# Side-chain recognition between a nanobody and ribosomal protein uL24

The nanobody in this series covered a patch of β-strands and adjoining loops on uL24, a protein of the bacterial large ribosomal subunit. The surface mixed aromatic and aliphatic side chains with exposed glycines, small polar residues, lysines and arginines.

Target sequence: MAKMRLRKNDLVYVVKGKDKGKTGKVLKVLPEGDRIIVERVNFRKEFVRADRSKQKQGGIMDREAPLRTSNVMLFCSDCGRPVRVRNKVLEDKSKIRICARCESLIEKQK

Starting nanobody: QLQLVESGGGLVQPGGSLRLSCEASGSISSISAMAWYRQAPGKQRELVAWISSMGIIGYADSVKGRFTISRDNAKNTVYLQMNSLRPEDTAIYYCAALFFYYDGGEDHWGKGTPVTVSS

Predicted starting complex, target first:
């Protein structure tokens, strides 16, 4: 499958794995671009040490863990559905993404 | 089998309000998104609002700020609060349970509830 280029604040839909069926906003794209952190998706338990200077008890906390981009599709707010995107190169050589279903500009959603 | 029944439509004056309800006969917890669509005479059916299983909400630009979608899972019911109604909001409003390709189902539709905004 071709790799999908995702950006921070994209809305995505999880298509496989334990979080299949969830929608969420991309909080971060990791440096290699094949993994993302999605808000309220793919929680993992993490041990946090106690911090006496801040009066914090240690313990187990849930945090969003990285998720592979192959496990998600971009979600078009204008269609209300997961969609494929097309890339378009503008005259100034910038790239934009358009929804393959409704042809709206992904960059203009939200 | 899942059935959707809309209610709350009717005749209202411009600037008025209506609250539509969509009651499901089965559990809505596995549904990918619930949505409201509308179809005016001679026009194509258009998406009005949606709410995902995670509570993420979207609206058509023509209704933003005037309509509010919400969900009550205990009652298996989705609502559309419509405020500041205009004559162009006149349509049959349909509730839909959306199943996306990877969820292995087909969308389910209610029979619709008519809304008329007219003096």
């Amino acid at each position: 499958m071709a790799k999908m280029r995702l950006r921070k604040n994209d809305l995505v839909y999880v298509v496989k794995g334990k979080d299949k069926g969830k929608t969420g906003k991309v909080l971060k794209v990791l440096p290699e671009g094949d993994r993302i952190i999605v808000e309220r998706v793919n929680f993992r338990k993490e041990f946090v040490r106690a911090d006496r200077s801040k009066q914090k008890q240690g313990g187990i906390m849930d945090r969003e863990a990285p998720l592979r981009t192959s496990n998600v599709m971009l979600f078009c707010s204008d269609c209300g559905r997961p969609v494929r995107v097309r890339n378009k190169v503008l005259e100034d050589k910038s790239k934009i993404r358009i929804c393959a279903r409704c042809e709206s500009l992904i960059e203009k959603q939200k | 089998q899942l059935q959707l029944v809309e209610s709350g439509g009717g005749l209202v004056q411009p600037g008025g309000s209506l609250r539509l309800s969509c009651e499901a006969s089965g559990s809505i917890s596995s549904i990918s998104a619930m949505a409201w669509y509308r179809q005016a005479p001679g026009k194509q059916r258009e998406l009005v609002a949606w709410i995902s299983s995670m509570g993420i909400i979207g609206y058509a630009d023509s209704v933003k700020g005037r309509f509010t979608i919400s969900r009550d899972n205990a009652k298996n019911t989705v609502y559309l609060q419509m405020n500041s109604l205009r004559p162009e909001d006149t349509a049959i409003y349909y509730c839909a349970a959306l199943f996306f390709y990877y969820d292995g189902g087909e969308d389910h539709w209610g029979k619709g509830t008519p809304v008329t905004v007219s003096s």

Every structure and binding outcome here was computed, and none was measured experimentally. Residues are numbered sequentially along each chain, without an antibody numbering scheme.

In the starting model, the binder's second hypervariable loop (CDR2) lay against target Leu11, Lys22, Thr23 and Phe75, while CDR3 reached target Tyr13, Val15, Arg81 and Pro82. Each mutant was made from and compared with the reference, the best design up to that point.

## 1. Position 52

With leucine in place of Ser52, the modelled interaction became weaker. This CDR2 serine had rested against target Thr23 and hydrogen-bonded to it. Leucine is larger and has no hydroxyl, but the mutant's placement was too uncertain to show whether either difference mattered.

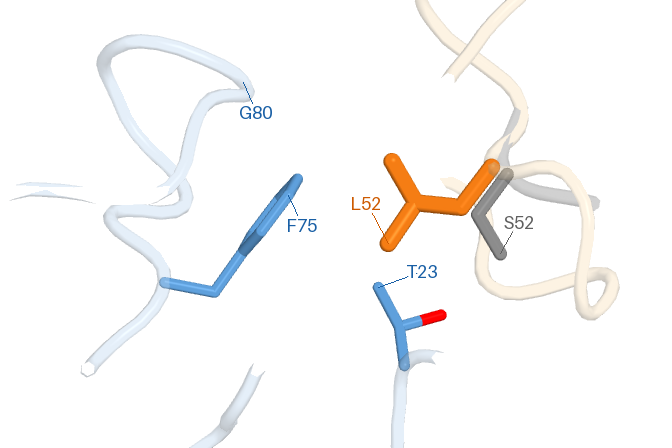
Leucine in place of Ser52, overlaid on the reference pose near target Thr23, Phe75 and Gly80, with the old side chain gray, the new orange and target residues blue. Dashes in these pictures mark polar contacts in a single prediction; the text goes by what most predictions agree on, which may be fewer bonds.

## 2. Positions 50 and 107

Asparagine in place of Trp50, with tryptophan in place of Asp107, scored far below the reference. In CDR2, Trp50 had covered target Leu11, Phe75, Ser77 and Gly80 and hydrogen-bonded to the Ser77 backbone. In CDR3, Asp107 had formed a salt bridge with target Arg81. No reliable pose emerged, and losing either the broad ring or the charge could have been responsible.

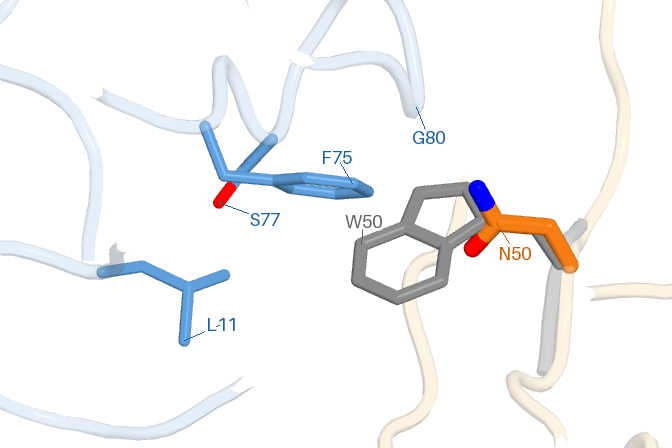
Asparagine in place of Trp50, overlaid on the reference pose beside target Leu11, Phe75, Ser77 and Gly80.

## 3. Positions 50 and 54

The calculation strongly disfavored alanine in place of Trp50 together with serine in place of Met54. Both removed nonpolar surface from CDR2: the indole over target Phe75 and the methionine chain along target Lys22. Reduced burial was a plausible cause, although the complex could not be modelled with confidence.

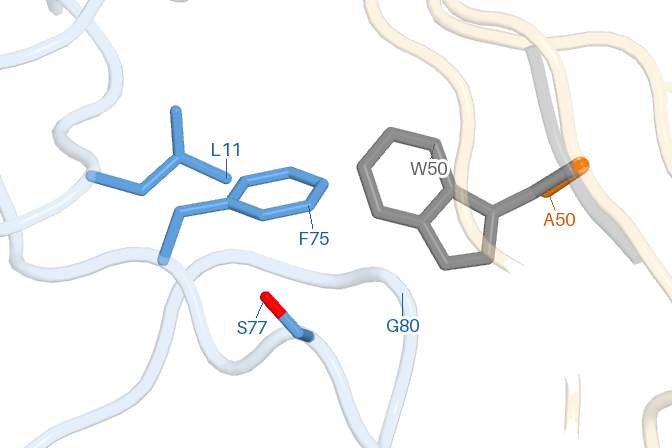
Alanine in place of Trp50, overlaid on the reference pose beside target Leu11, Phe75, Ser77 and Gly80.

## 4. Positions 52 and 53

Proline in place of Ser52 and glycine in place of Ser53 were computed to be highly unfavorable together. The first serine had bonded to target Thr23, while the second only grazed target Gly21. A rigid residue beside a flexible one may have reshaped CDR2, though the pose remained unresolved.

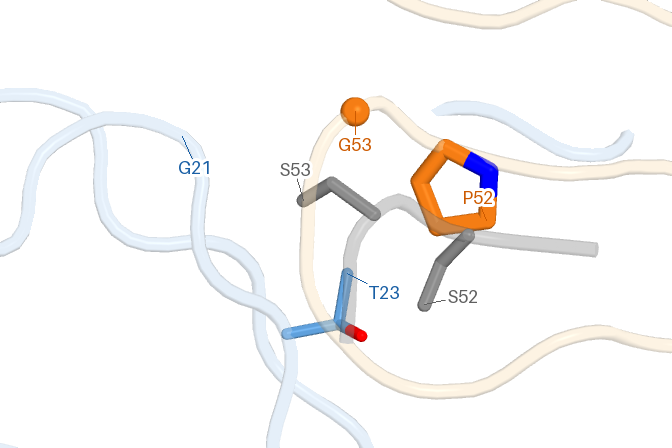
Proline and glycine in place of Ser52 and Ser53, with target Gly21 and Thr23.

## 5. Positions 98 and 102

A mutant with tyrosine in place of Leu98 and phenylalanine in place of Tyr102 scored far below the reference. In CDR3, Leu98 had brushed target Gly80 and Arg81, while Tyr102 lay against target Val15 and Met73 and bonded through its backbone to Lys20. Phenylalanine could in principle keep those contacts, so crowding at 98 was conceivable, but no dependable pose supported that reading.

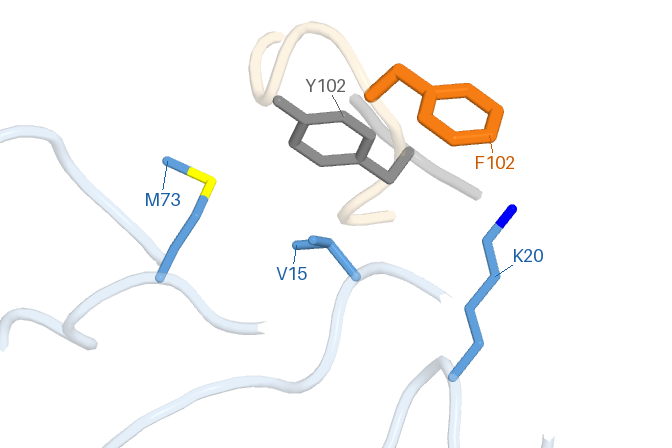
Phenylalanine in place of Tyr102, with target Val15, Lys20 and Met73.

## 6. Positions 56 and 102

Leucine in place of Ile56, combined with arginine in place of Tyr102, weakened the modelled interaction. Ile56 of CDR2 had fitted against target Leu11 and Thr23. Leucine moved the side chain's branch point, while arginine put a charge where a ring had met nonpolar target Val15 and Met73. The new contacts were uncertain.

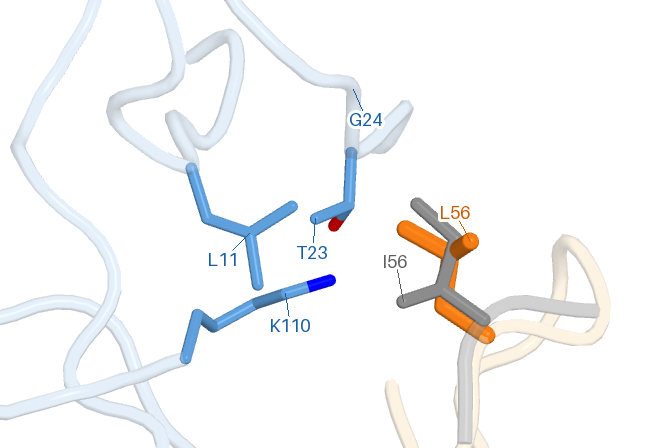
Leucine in place of Ile56, with target Leu11, Thr23, Gly24 and Lys110.

## 7. Positions 54 and 102

Tryptophan in place of Met54, with arginine in place of Tyr102, was heavily disfavored by the calculation. A rigid ring replaced the pliable chain against target Lys22, and a cation replaced the tyrosine near target Lys20. Poor fit and charge repulsion were both possible, with no trustworthy pose to distinguish them.

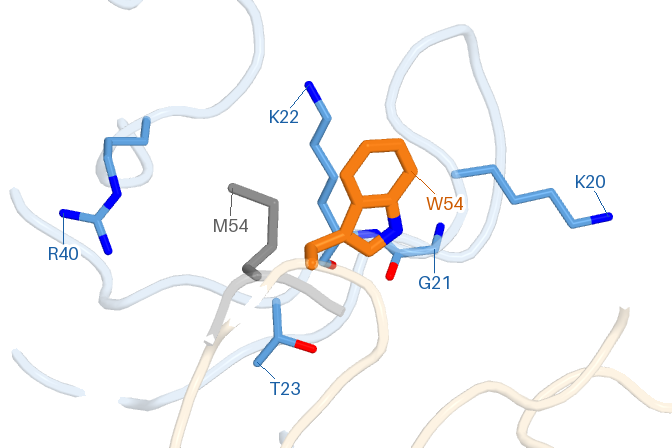
Tryptophan in place of Met54, with target Lys20, Gly21, Lys22, Thr23 and Arg40.

## 8. Positions 32 and 54

The modelled interaction became much weaker with aspartate in place of both Ser32 and Met54. Ser32 of CDR1 had lightly touched target Tyr13, and Met54 had leaned on target Lys22. An acid might seem suited to lysine, but much of that side chain is hydrocarbon, and burying a carboxylate is costly. Without a settled pose, this explanation remained tentative.

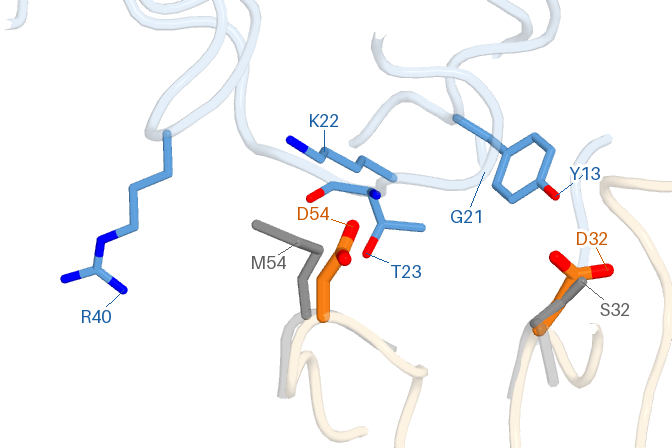
Aspartate in place of Ser32 and Met54, overlaid on the reference pose near target Tyr13, Gly21, Lys22 and Thr23.

## 9. Positions 30 and 56

Arginine in place of Ser30 plus leucine in place of Ile56 scored below the reference, which was still the starting design. Ser30 of CDR1 had made no consistent target contact, whereas Ile56 had met target Leu11 and Thr23. The mutant could not be placed reliably, leaving the cause open.

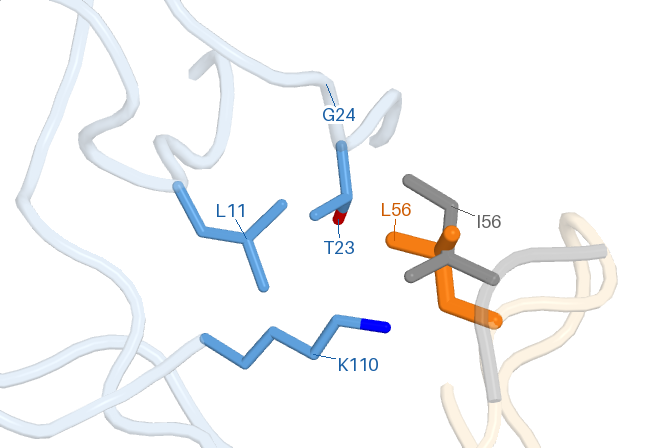
Leucine in place of Ile56, near target Leu11, Thr23, Gly24 and Lys110.

## 10. Positions 52 and 107

With leucine in place of Ser52 and glutamate in place of Asp107, the modelled interaction grew stronger, and this mutant became the reference. Leu52 gave up the hydrogen bond but touched both Thr23 and Phe75 of the target. Glu107, one methylene longer than aspartate, bridged to target Arg101 as well as Arg81. Framework Tyr37 gained a hydrogen bond to that same Arg81, while binder Ile56, Phe100 and Tyr102 lost their packing against target Leu11, Phe75 and Met73, respectively.

Because Leu52 alone had been unfavorable, glutamate made the difference in this background, probably through its longer reach.

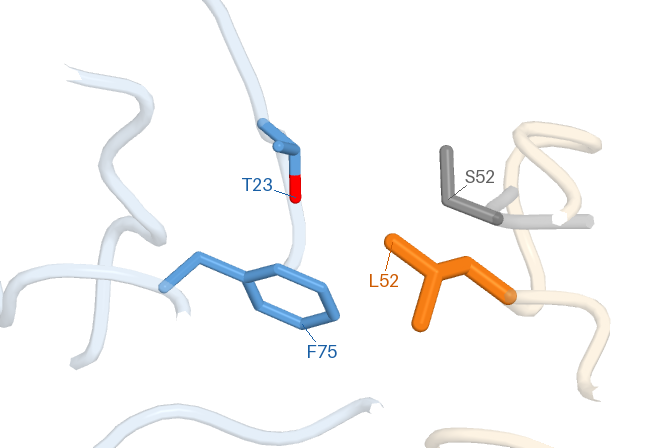
Leucine in place of Ser52, with target Thr23 and Phe75.

## 11. Positions 54 and 107

Aspartate in place of both Met54 and Glu107 was computed to be very unfavorable. Met54 had lain along target Lys22 and Thr23, and Glu107 had paired with target Arg81 and Arg101. The pose was uncertain, but lost nonpolar contact and a shortened acid could each have contributed.

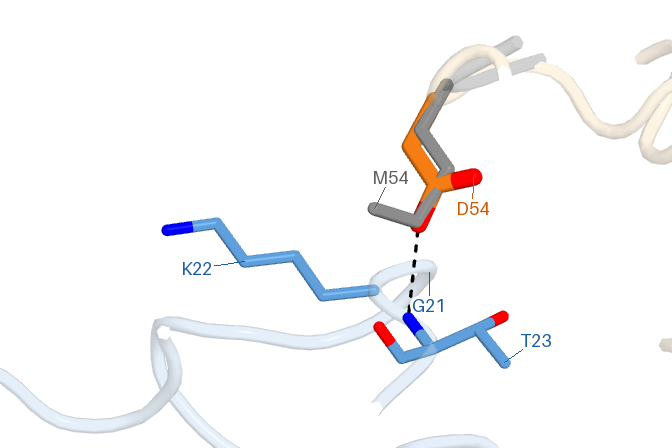
Aspartate in place of Met54, with target Gly21, Lys22 and Thr23.

## 12. Position 32

Asparagine in place of Ser32 scored below the reference. The amide hydrogen-bonded to target Tyr13, which serine had only grazed. Binder Leu98 and Glu107 also gained packing against target Arg81, as did Phe100 against target Phe75. These gains did not explain the result; perhaps the new bond failed to repay the cost of displacing water.

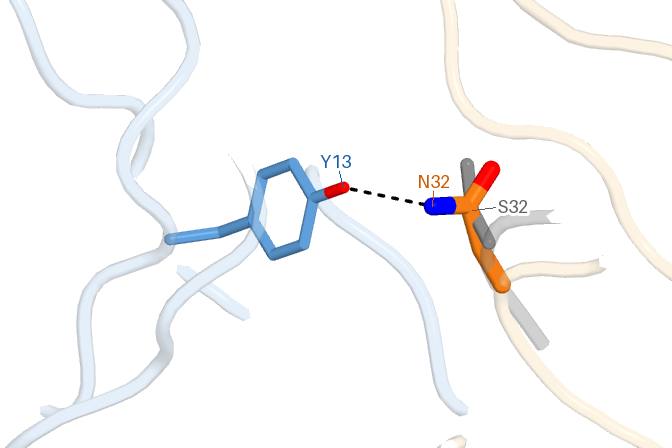
Asparagine in place of Ser32, with target Tyr13.

## 13. Position 105

The calculation favored threonine in place of Gly105, and the substitution was carried forward. Glycine had made no lasting target contact, whereas threonine settled against target Arg81, and binder Phe100 regained target Phe75. The β-branched side chain may have both added contact surface and restrained CDR3.

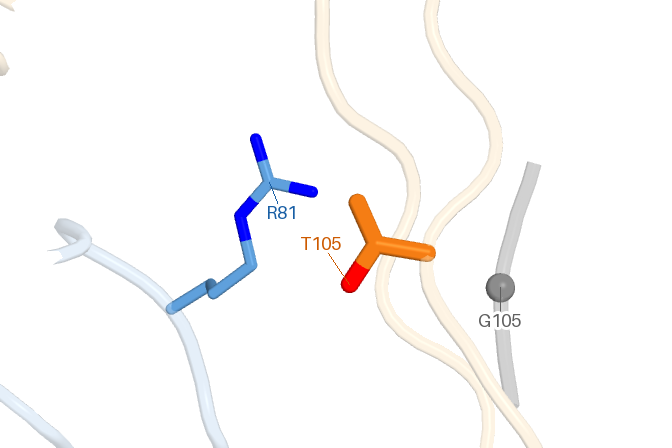
Threonine in place of Gly105, with target Arg81.

## 14. Positions 56 and 102

Leucine in place of Ile56, together with proline in place of Tyr102, scored above the reference and replaced it. Leu56 kept the contact with target Thr23. Tyr102 had by now only skimmed target Val15 and Met73, whereas proline sat against Val15 and Lys16 and may have stiffened CDR3.

Elsewhere, binder Leu52 and Met54 exchanged target Thr23 for Tyr13 and Gly21, respectively, and Phe100 lost target Phe75. Neither substitution was tested alone, so the credit belonged to the pair.

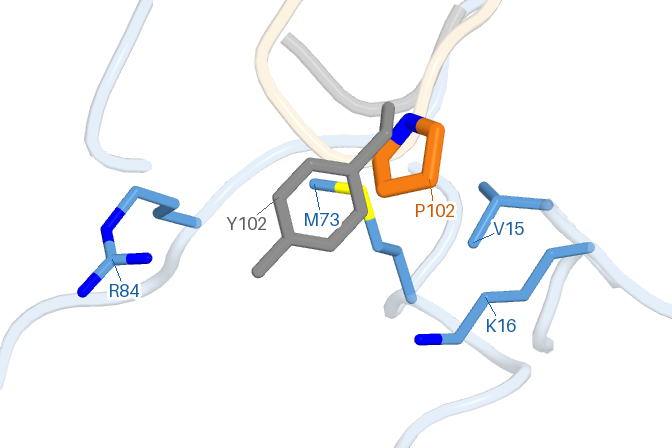
Proline in place of Tyr102, with target Val15, Lys16, Met73 and Arg84.

## 15. Positions 50 and 102

Glutamine in place of Trp50 and tryptophan in place of Pro102 made the modelled interaction far weaker. Trp50 had spanned target Phe75, Ser77 and Gly80, but glutamine reached only Gly80, bonding to its backbone instead of that of Ser77. Trp102 kept target Val15 and lost Lys16. The replacement hydrogen bond apparently could not offset the reduced packing at the two sites.

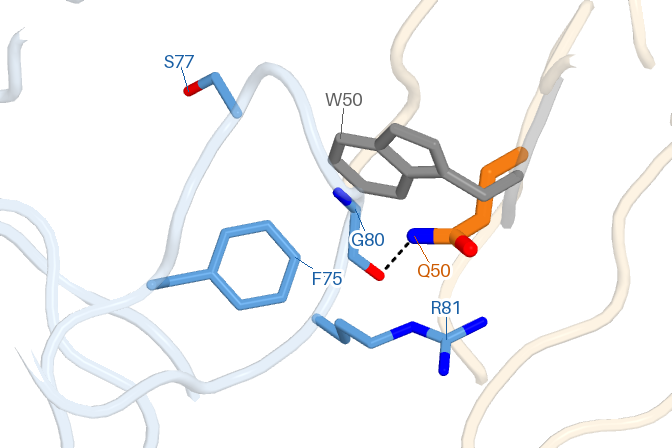
Glutamine in place of Trp50, with target Phe75, Ser77, Gly80 and Arg81.

## 16. Positions 52 and 100

Valine in place of Leu52, with isoleucine in place of Phe100, was strongly disfavored by the calculation. Leu52 had touched target Tyr13 and Phe75, and Phe100 had covered target Tyr13, Arg81 and Pro82. The binder shifted: Val52 had no stable partner, Ile100 met target Phe47, and binder Met54 and Leu56 lost their packing along target Gly21 to Thr23. The smaller side chains probably no longer filled the space around Tyr13.

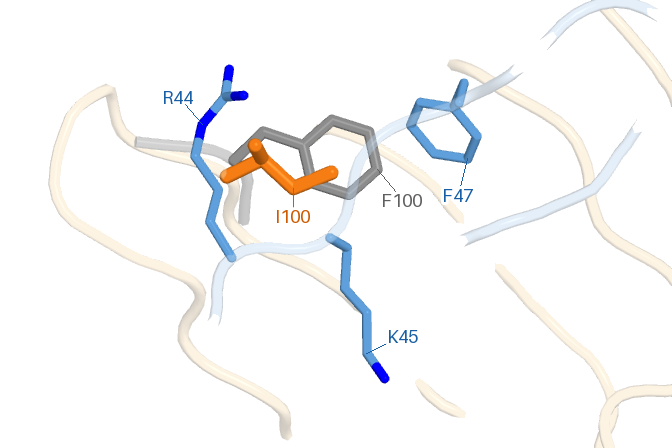
Isoleucine in place of Phe100, with the reference binder overlaid on the new pose near target Arg44, Lys45 and Phe47.

## 17. Position 50

Methionine in place of Trp50 scored far below the reference. It removed the indole that had covered target Phe75 and Gly80 and bonded to the Ser77 backbone, and no convincing pose remained. This single substitution suggested that hydrophobicity was insufficient without the ring's breadth, its hydrogen-bond donor, or both.

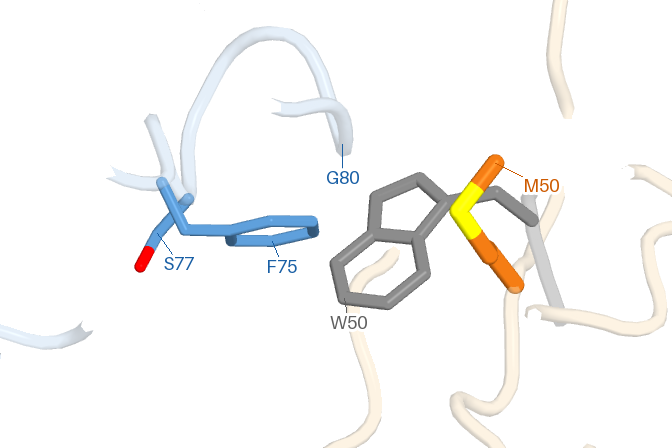
Methionine in place of Trp50, with target Phe75, Ser77 and Gly80.

## 18. Positions 98 and 100

Valine in place of Leu98 plus arginine in place of Phe100 was computed to be highly unfavorable. Leu98 had scarcely reached target Arg81, whereas Phe100 had nestled against target Tyr13, Arg81 and Pro82. Trading that ring for a cation beside Arg81 was a plausible liability, but the pose was undetermined and valine may have contributed.

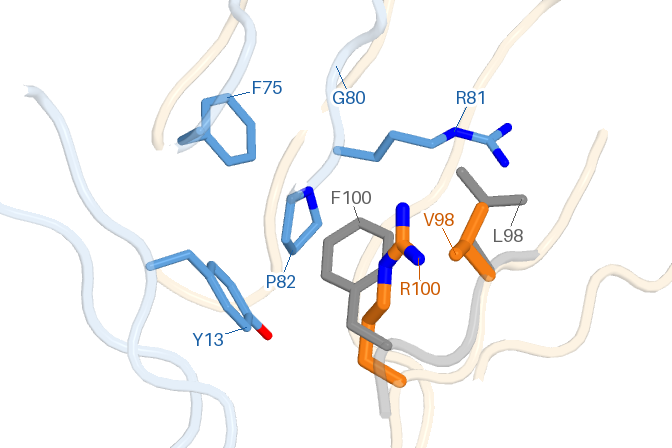
Valine and arginine in place of Leu98 and Phe100, overlaid on the reference pose near target Tyr13, Phe75, Arg81 and Pro82.

## 19. Position 32

With glutamine in place of Ser32, the modelled interaction weakened. Glutamine turned a glancing contact with target Tyr13 into a hydrogen bond, but binder Leu52 lost that tyrosine, and Met54 moved from target Gly21 and Lys22 to Thr23. As with asparagine, bonding a larger amide to Tyr13 apparently cost more than it returned.

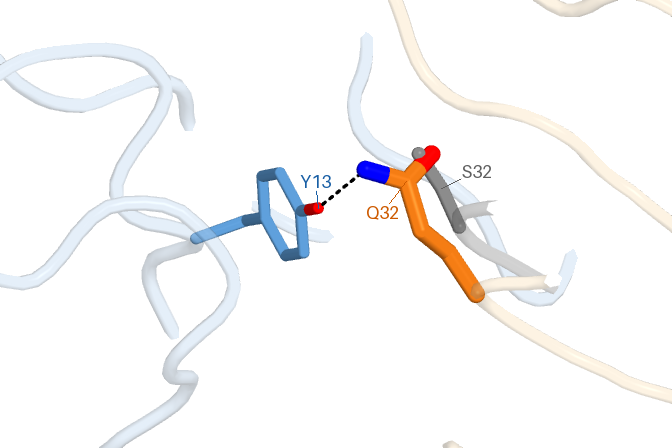
Glutamine in place of Ser32, with target Tyr13.

## What the predictions favored on this surface

The best design was mutant 14, which scored far above the start and had a confidently modelled interface. It carried the substitutions to Leu52, Leu56, Pro102, Thr105 and Glu107.

Final nanobody: QLQLVESGGGLVQPGGSLRLSCEASGSISSISAMAWYRQAPGKQRELVAWILSMGLIGYADSVKGRFTISRDNAKNTVYLQMNSLRPEDTAIYYCAALFFYPDGTEEHWGKGTPVTVSS

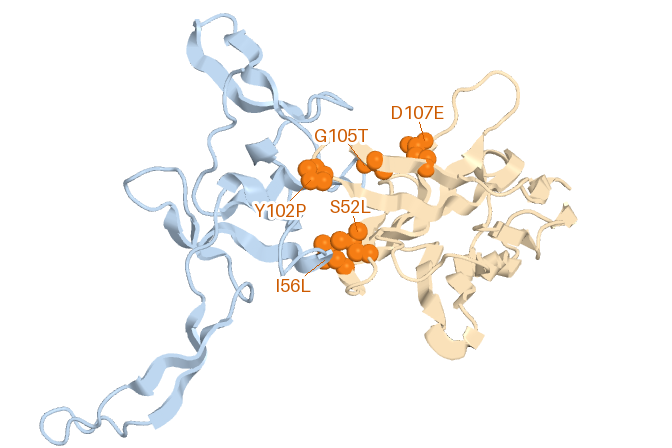
The whole final complex, with the target pale blue, the binder pale orange and side chains that differ from the start as orange spheres.

The predictions favored an aromatic core on the binder: Trp50 over target Phe75 and Gly80, bonded to the Ser77 backbone, and Phe100 against target Tyr13, Arg81 and Pro82. Nonpolar residues surrounded it. Leu52 met target Tyr13 and Phe75, Met54 and Leu56 followed the target strand from Gly21 to Thr23, Pro102 met target Val15 and Lys16, and framework Leu47 touched target Cys79. At target Arg81 and Arg101, the calculation preferred an acid long enough to reach both, Glu107, with binder Thr105 and Tyr37 further engaging Arg81.

Every mutant that replaced Trp50, Met54 or Phe100 was strongly disfavored, although only Trp50 was replaced alone. The predictions also argued against amides at position 32, despite their added hydrogen bond, and no mutant that introduced arginine was favored on this basic surface. Leucine at 52 or 56 was favored only alongside another substitution, so each is best judged together with the rest of the interface.